Client: The target is a HAD domain-containing protein from Enterobacteriaceae.

Target sequence: MLSAIKKTLSRIFEGKTEQSAAVFTPHIEQQTSGLWRSVPSQHVVIYTDFDGVLHPCLNETFEKMHLLEEILSKCPHLYIVISSSWRTSATRTYLKSLFSQEYQSRLLGATETLFAKGAGGYVRYEECNDFAFTHRIKAFLIVDDDTKLFPPGCKQLIATDYYKGLTPEDVTKIIARYHELMARWN

Starting nanobody, numbered sequentially like the target: QVQLQESGGGLVQAGGSLRLSCAASGNTSNINDMGWYRQAPGKEREFVAGIKDSGSTFYADSVKGRFTISRDNAKNTVYLQMNSLKPEDTAVYYCAVLVPPSRSGPLPYTYWGQGTQVTVSS

Predicted structure:
């Protein structure tokens, strides 16, 4: 027990130290929300939450990031838009640094925070659709553990288990959905 | 930068109830997820319940239907109502909060309380 706790803390501190250097770069004052690059002519967007998706509950290790990067490696027209609440306090530079360098070009941006939180009822869903309307996103899916933020039966949502984060079964579902969406693109 | 104060543990007979509280203080403007873990002697620390700032709640299978998590954002306090307690619920219960990064703050970090003992007797 104690050694497992020490290993977890050591892993966290190592990751934080590297990412802290990126986060504190003083020359970057870009807004985190919005587009970070032009939208590719052929694309499927994956709106990606962090907590309960890229790591299990109450855990900031990003231990499931490798599964998302596996999806990116197998889905060449898949692009990430960050929907996580982390986008409201973290810099663009920090959020990019969470991804391997070879996949950082797959980051299209982050959704806006909508202020009419109770008005539409499904704020996360509305934030994803706002990004899609604003930036002419033609096809998308959503990966999130918090199903209450989406209409019942939302076909775009692939829900993860908050306790586990992404699983290999989720990877299979996401890749299948990507191919389905790419077929309709044509 | 976040201090957690747990309360509400103690001794209770099987079938009884307890309500745990955890108050967060310090730099609390960025608290995201809050929750509870527990650790019985000789066992690994295990997830019990979590609650997001959206109000969405999540439970380990072993406590579903018996435990209820809630939070009061004005007080930065998370609660765990534990009903129908069983001897196997005996453990030290730890509050946890996740703080994501900020422009002026440190890297993301999960803060842990000191723990509160819950003992369920037959």

Consultant: Every structure and binding change here is a computed prediction, not a measurement.

Client: What does Ser54→Tyr/Gly55→Glu do in the nanobody's CDR2?

Consultant: Predicted affinity is essentially unchanged, so the starting design remains the template. Ser54 hydrogen-bonds to the target's Asp146, whereas Tyr54 lies against target Val123 and Leu149, perhaps an even trade of polar for hydrophobic contact. Position 55 has no lasting contact before or after.

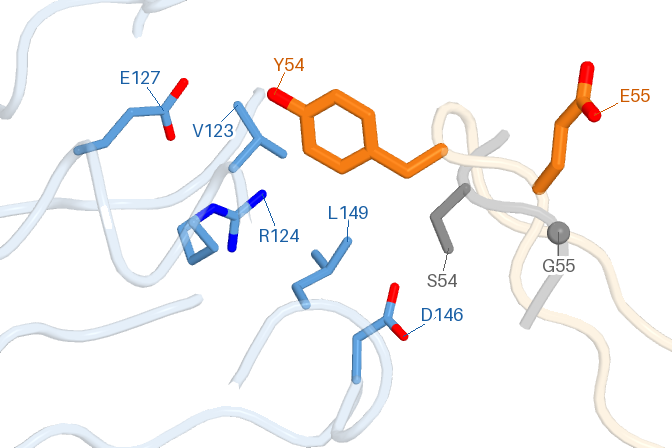
Ser54→Tyr/Gly55→Glu near target Val123, Asp146 and Leu149, with old side chains gray, new ones orange and target residues blue. Only one of the repeated predictions is pictured each time, with dashes for its possible hydrogen bonds; some don't hold up in repeat predictions, and the text doesn't count them.

Client: And Pro101→Arg/Tyr109→Arg in CDR3?

Consultant: It is predicted to bind far worse, with no reliable placement on the target. In the template, Pro101 nestles against target Trp86, Ala90 and Tyr94, and its backbone hydrogen-bonds to Ser89, while Tyr109 only grazes target Glu60. A long, charged arginine plausibly suits that aromatic patch poorly, though either edit could be responsible.

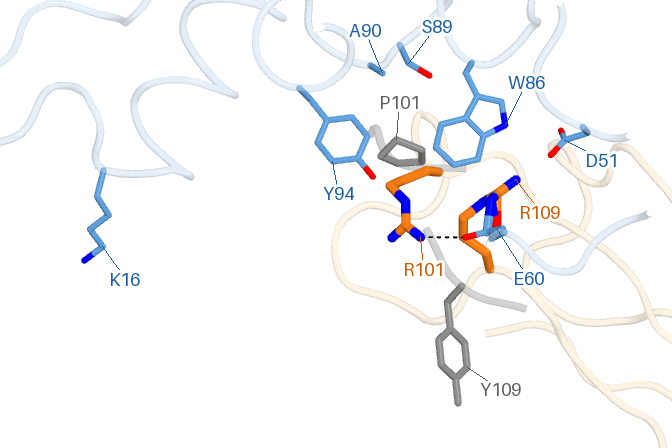
Pro101→Arg/Tyr109→Arg with target Glu60, Trp86, Ser89, Ala90 and Tyr94.

Client: What about Phe58→Lys/Pro108→Arg, in CDR2 and CDR3?

Consultant: This design underperforms badly in silico, and its position on the target is uncertain. Phe58 normally rests on target Tyr162, and Pro108 on target Trp86 and Tyr94. Both edits put a flexible, charged chain where a nonpolar ring meets aromatic residues, which probably spoils the fit.

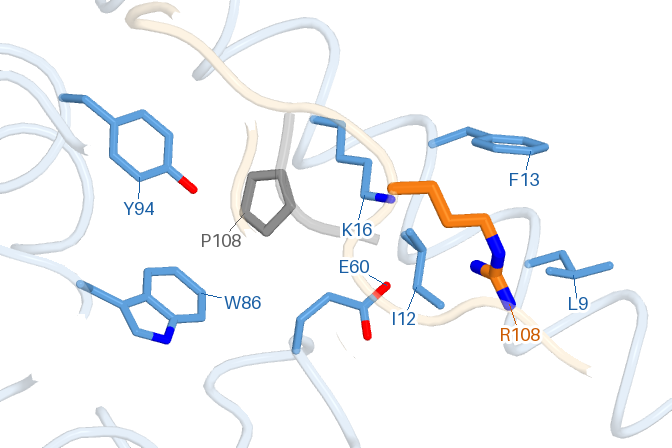
Pro108→Arg overlaid on the template's pose, near target Glu60, Trp86 and Tyr94.

Client: How does Ser56→Ile/Gly105→Thr fare in the same loops?

Consultant: Predicted affinity decreases sharply, and no dependable complex emerges. Isoleucine lacks the hydroxyl with which Ser56 hydrogen-bonds to target Asp146. Gly105 has no regular partner, so the missing bond is the more obvious suspect, although threonine could also alter the shape of CDR3.

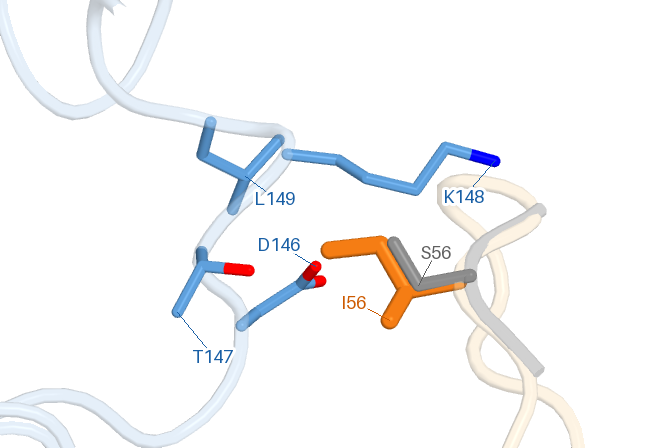
Ser56→Ile overlaid on the template's pose, beside target Asp146 and Lys148.

Client: And Lys52→Val/Phe58→Ile, both in CDR2?

Consultant: The pair is predicted to destabilize the complex severely, leaving the binding mode unresolved. Lys52 forms a salt bridge with target Asp145, hydrogen-bonds to the backbone of Asp51, and lies along Asp146 and Tyr162. Valine offers this acidic site neither charge nor reach. Isoleucine also removes the aromatic ring facing Tyr162, so the loss may be shared.

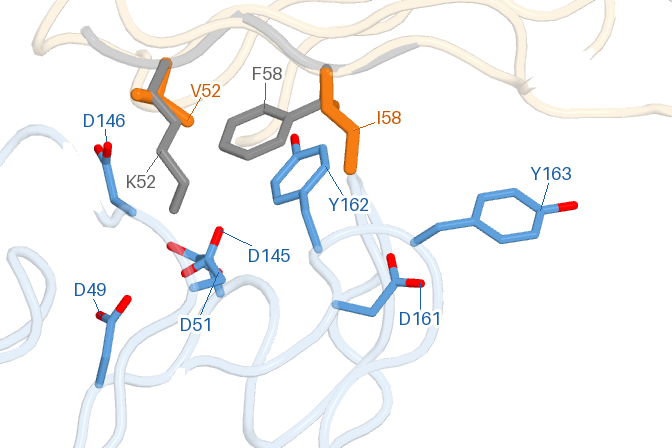
Lys52→Val/Phe58→Ile overlaid on the template's pose, among target Asp51, Asp145, Asp146 and Tyr162.

Client: What happens with Pro100→Leu/Ser104→Asp in CDR3?

Consultant: It outperforms the template in silico and takes its place. Pro100 touches target Trp86, while Leu100 keeps that contact and reaches Ser85 too. The longer nonpolar side chain may fill this spot more fully. Position 104 has no persistent contact either way, but Asp104 could contribute indirectly, and both edits carry forward.

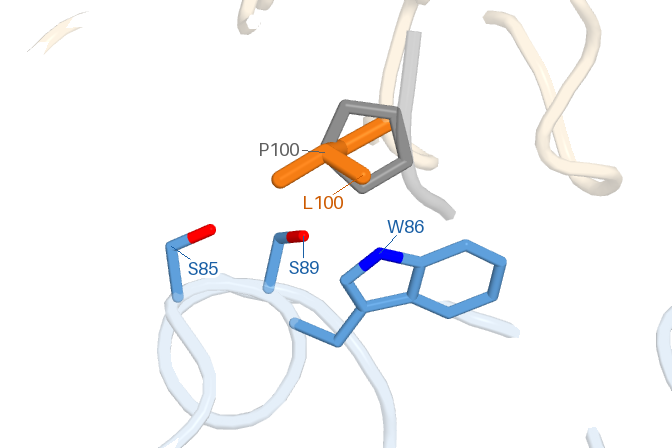
Pro100→Leu beside target Ser85, Trp86 and Ser89.

Client: What does Asp33→Arg/Pro101→Ser do, in CDR1 and CDR3?

Consultant: It is predicted to bind much worse and cannot be placed with confidence. Asp33 touches target Leu58 and sits near the like-charged Asp51, so reversing its charge looks attractive on paper. Arginine may be too bulky there, however. Alternatively, serine may loosen the loop at Pro101, whose backbone bonds to target Ser89.

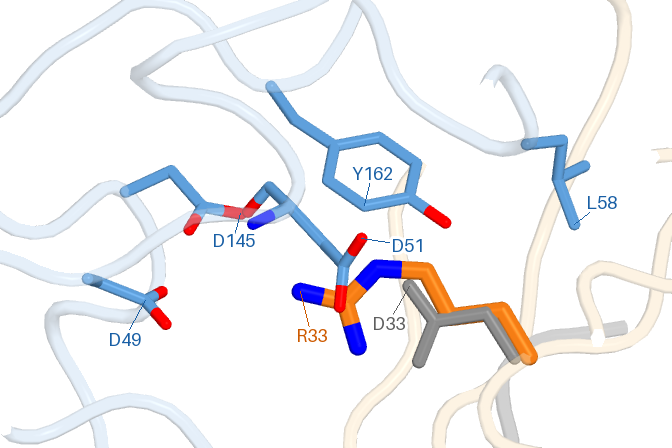
Asp33→Arg overlaid on the template's pose, near target Asp49, Asp51 and Leu58.

Client: How about Arg103→Leu/Pro108→Gln in CDR3?

Consultant: Predicted affinity decreases. Arg103 only brushes target His27 in this template, and Leu103 finds a contact with target Thr91. Meanwhile, Gln108 gives up the proline's contacts with target Trp86 and Tyr94 and merely skims Glu60. Leaving that aromatic surface plausibly costs more than the leucine adds.

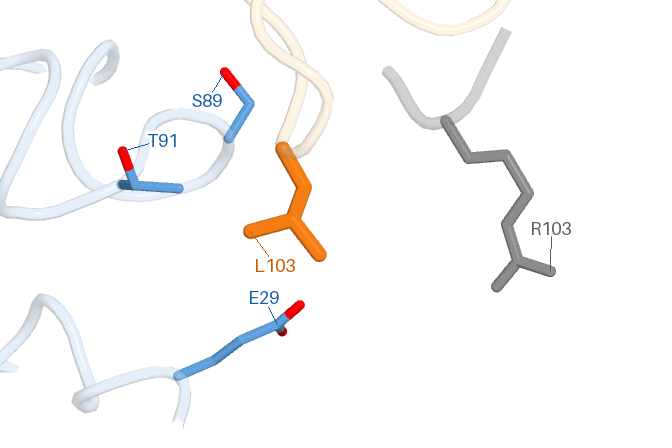
Arg103→Leu near target Glu29, Ser89 and Thr91, with the template overlaid on the new pose.

Client: And Pro101→Asn/Pro106→His in that loop?

Consultant: This one underperforms in silico. Asn101 loses the proline's backbone hydrogen bond to target Ser89 and hardly meets it, while position 106 goes from no stable contact to grazing Ser89 and Ala90. The nanobody shifts: its Leu100 backbone now bonds to Ser89, and Leu98 meets target Leu58 as Tyr37, Ala96 and Thr110 leave it. Removing the prolines may cost CDR3 its preferred shape.

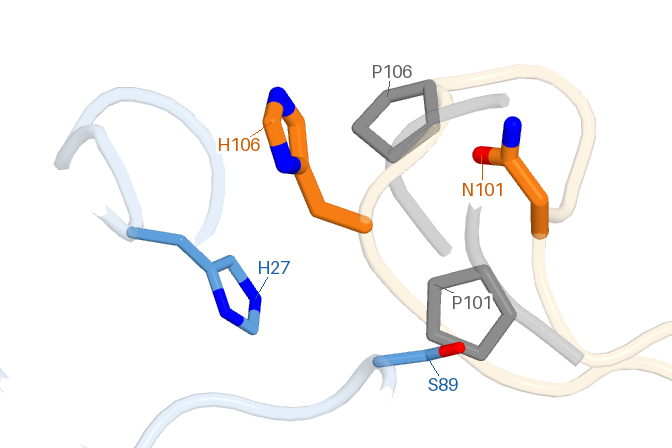
Pro101→Asn/Pro106→His near target His27 and Ser89, with the template overlaid on the new pose.

Client: What comes of Asp53→Tyr/Leu100→Glu, in CDR2 and CDR3?

Consultant: The design is predicted to bind worse, and it sits differently. Tyr53 reaches target Lys117 and Gly118, where Asp53 has no steady partner, and the nanobody's Ile31 backbone bonds to Lys117. Glu100 hydrogen-bonds to target Ser85, but loses the leucine's contact with Trp86 and brings negative charge near Asp51. Those costs probably outweigh the new contacts.

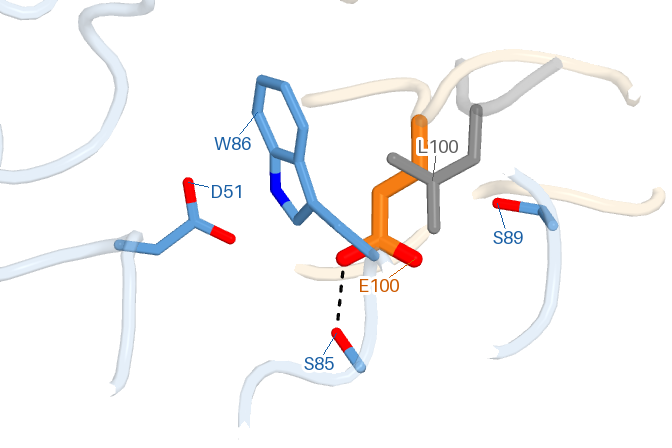
Leu100→Glu with target Asp51, Ser85 and Trp86.

Client: And Ser54→Thr/Gly105→Arg, again in CDR2 and CDR3?

Consultant: Predicted affinity increases, and this becomes the template. Thr54 keeps the hydrogen bond to target Asp146, and Arg105, like the glycine, has no lasting partner. Elsewhere, Lys52 gains a salt bridge to target Asp49, Pro101 a backbone bond to Ala90, and Pro108 a contact with Glu60. Ala96 and Thr110 leave target Leu58, and Thr110 loses its backbone bond to Glu60. The benefit may come from this subtle resettling, but neither edit can be credited alone.

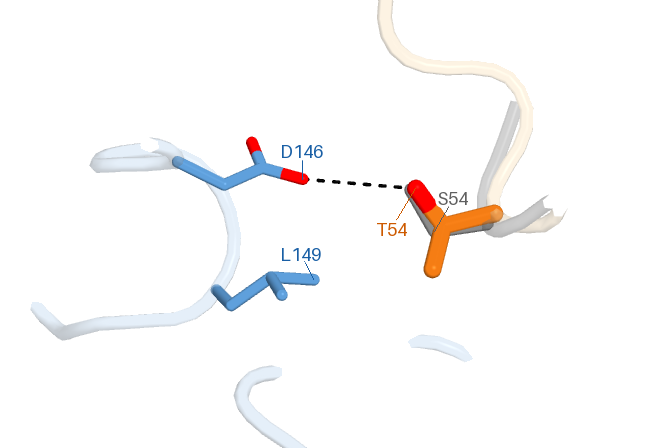
Ser54→Thr beside target Asp146 and Leu149.

Client: What does Phe58→Tyr/Ser102→Leu do in those loops?

Consultant: It underperforms heavily in silico, with no trustworthy docking arrangement. In the template, Phe58 meets target Tyr162 and Ser102 sits against target Ser89. Tyrosine adds only a hydroxyl, which might be unwelcome near the target's aspartates, while leucine may crowd the spot the small serine occupies.

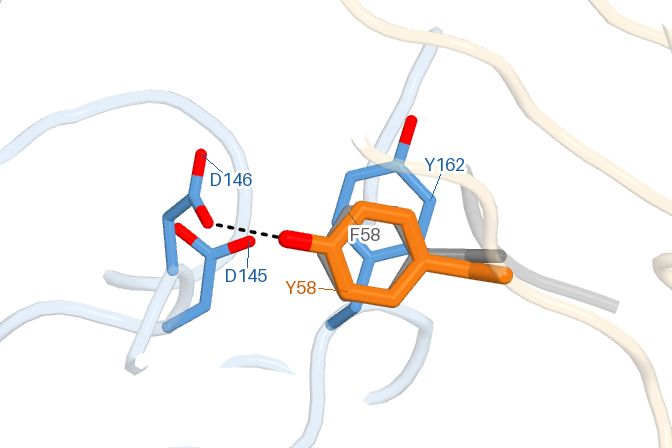
Phe58→Tyr near target Asp145, Asp146 and Tyr162.

Client: How does Leu100→Gly/Arg103→Phe do in CDR3?

Consultant: Predicted affinity falls steeply, and the nanobody's placement becomes uncertain. Glycine removes the side chain covering target Ser85 and Trp86 and makes the loop more flexible. Arg103 now lies against target Glu29, and phenylalanine cannot complement that negative charge. Either change could hurt.

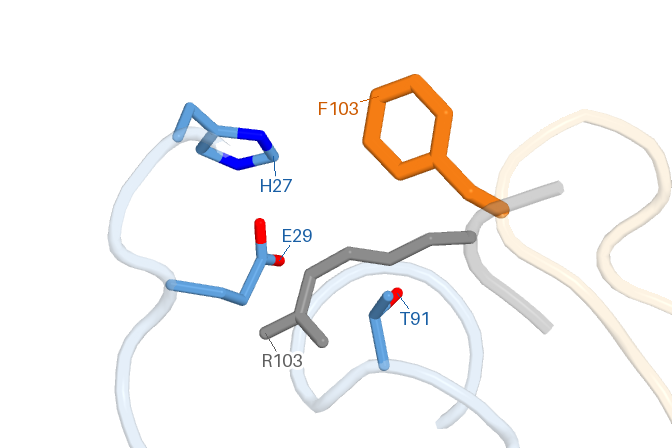
Arg103→Phe overlaid on the template's pose, near target His27, Glu29 and Thr91.

Client: What about Gly35→Ser/Tyr109→Val, in CDR1 and CDR3?

Consultant: These edits are predicted to destabilize the complex. Ser35 presses against target Leu58, which glycine only grazes, while Val109 loses the tyrosine's faint touch on target Glu60. The nanobody's Leu98 picks up a contact with Glu60. These small changes do not explain the decline.

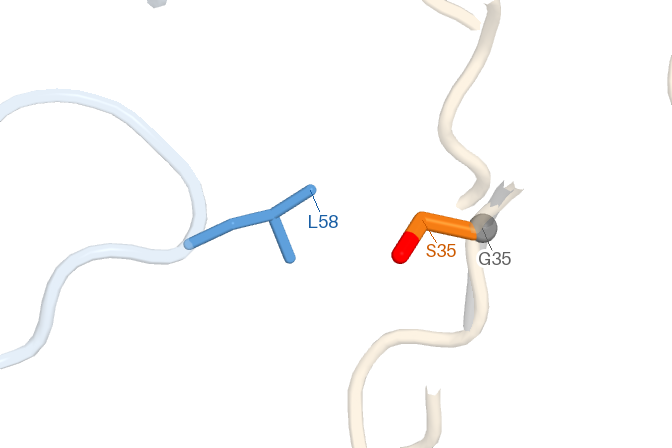
Gly35→Ser beside target Leu58, with the template overlaid on the new pose.

Client: And Phe58→Leu/Arg103→Ile, in CDR2 and CDR3?

Consultant: It is predicted to bind worse. Leu58 on the nanobody still meets target Tyr162, while Ile103 trades target Glu29 for Thr91. New contacts between Asn30 and target Ser89, and between the Ala60 backbone and target Tyr163, do not compensate. Losing the aromatic ring, the positive charge near Glu29, or both may be the cause.

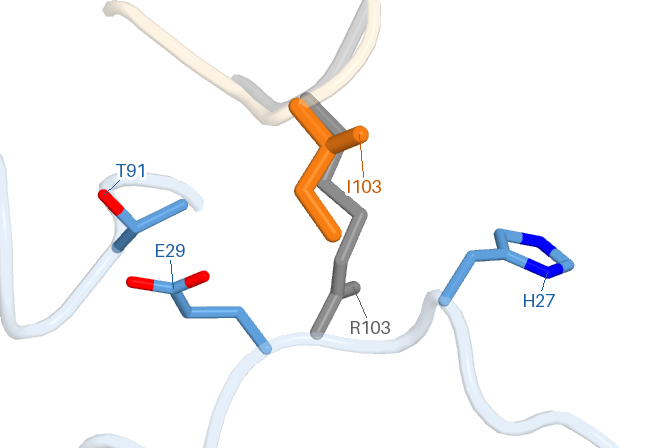
Arg103→Ile with target His27, Glu29 and Thr91.

Client: What happens with Ser102→Leu/Arg103→His in CDR3?

Consultant: Predicted affinity decreases greatly. Both positions let go of the target, losing Ser89 and Glu29 respectively. Thr110 regains its backbone bond to target Glu60, but Asn32 and Lys52 lose their hydrogen bonds to Asp51, and Pro101 loses its bond to Ala90. Both designs containing Leu102 fare badly, which suggests a need for a small residue, though that edit never appears alone.

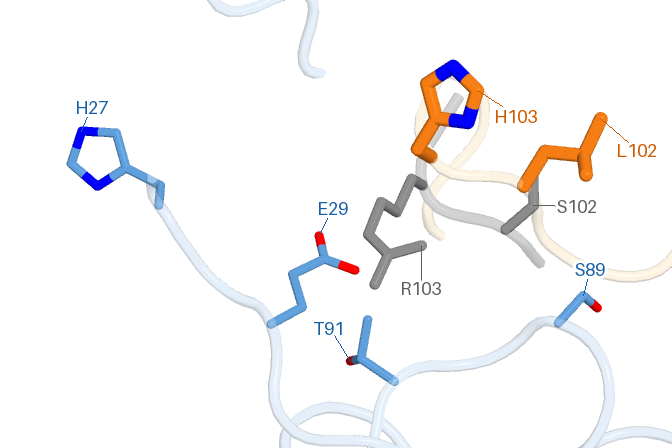
Ser102→Leu/Arg103→His near target His27, Glu29, Ser89 and Thr91.

Client: And Thr57→Ile/Thr110→Tyr, in CDR2 and CDR3?

Consultant: It is predicted to bind far worse, with no convincing fit to the target. Thr57 has only a glancing contact with target Lys148, whereas Thr110 hydrogen-bonds to target Glu60. Tyrosine carries its hydroxyl much farther out on a bulky ring, so it may break that bond, though Ile57 could also matter.

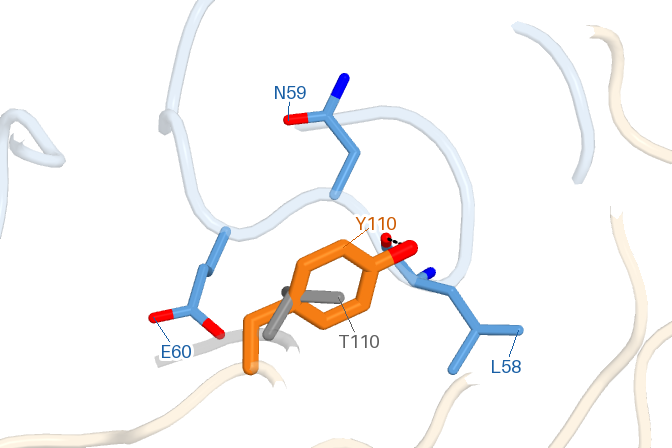
Thr110→Tyr beside target Leu58, Asn59 and Glu60.

Client: Which design is best overall?

Consultant: The one carrying Ser54→Thr/Pro100→Leu/Ser104→Asp/Gly105→Arg. It is predicted to bind far better than the starting nanobody, with a confidently modelled interface.

Its sequence is: QVQLQESGGGLVQAGGSLRLSCAASGNTSNINDMGWYRQAPGKEREFVAGIKDTGSTFYADSVKGRFTISRDNAKNTVYLQMNSLKPEDTAVYYCAVLVLPSRDRPLPYTYWGQGTQVTVSS

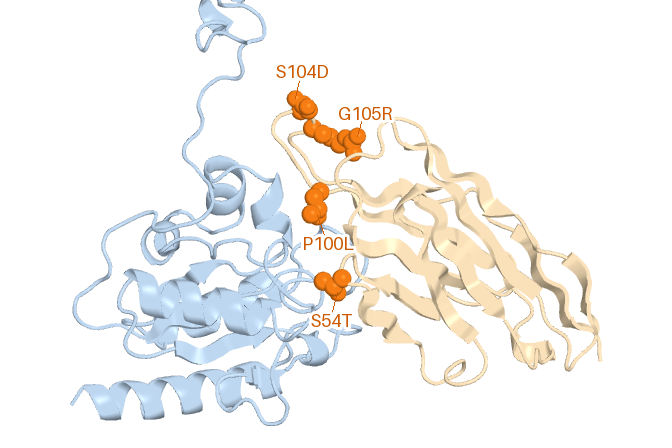
The whole final complex, with the target pale blue, the nanobody pale orange and side chains that differ from the start as orange spheres.

Client: So what does this target want from a binder?

Consultant: At the target's acidic cluster, the predictions favor a long, positive side chain and small hydrogen-bond donors. Lys52 pairs with Asp49 and Asp145, Asn32 bonds to Asp51, and the hydroxyls of Thr54 and Ser56 bond to Asp146, although position 54 appears to tolerate tyrosine. Beside this cluster, phenylalanine is preferred at 58, against target Tyr162. The framework residues Tyr37 and Phe47, never edited here, cover target Cys57, Leu58, Tyr162 and Tyr163.

Around target Trp86 and Tyr94, the predictions favor nonpolar CDR3 side chains: leucine at 100 and prolines at 101 and 108, with the Pro101 backbone bonded to Ser89 and Ala90. Nearby, they favor a small Ser102 against Ser89, Arg103 by Glu29, and Thr110 bonded to Glu60.

They disfavor charged or polar replacements at 58, 100, 101 and 108, glycine at 100, bulk at 102 or 110, and loss of the charge or hydroxyl at 52, 56 or 103. Because every design pairs its edits, these preferences for individual positions remain inferences.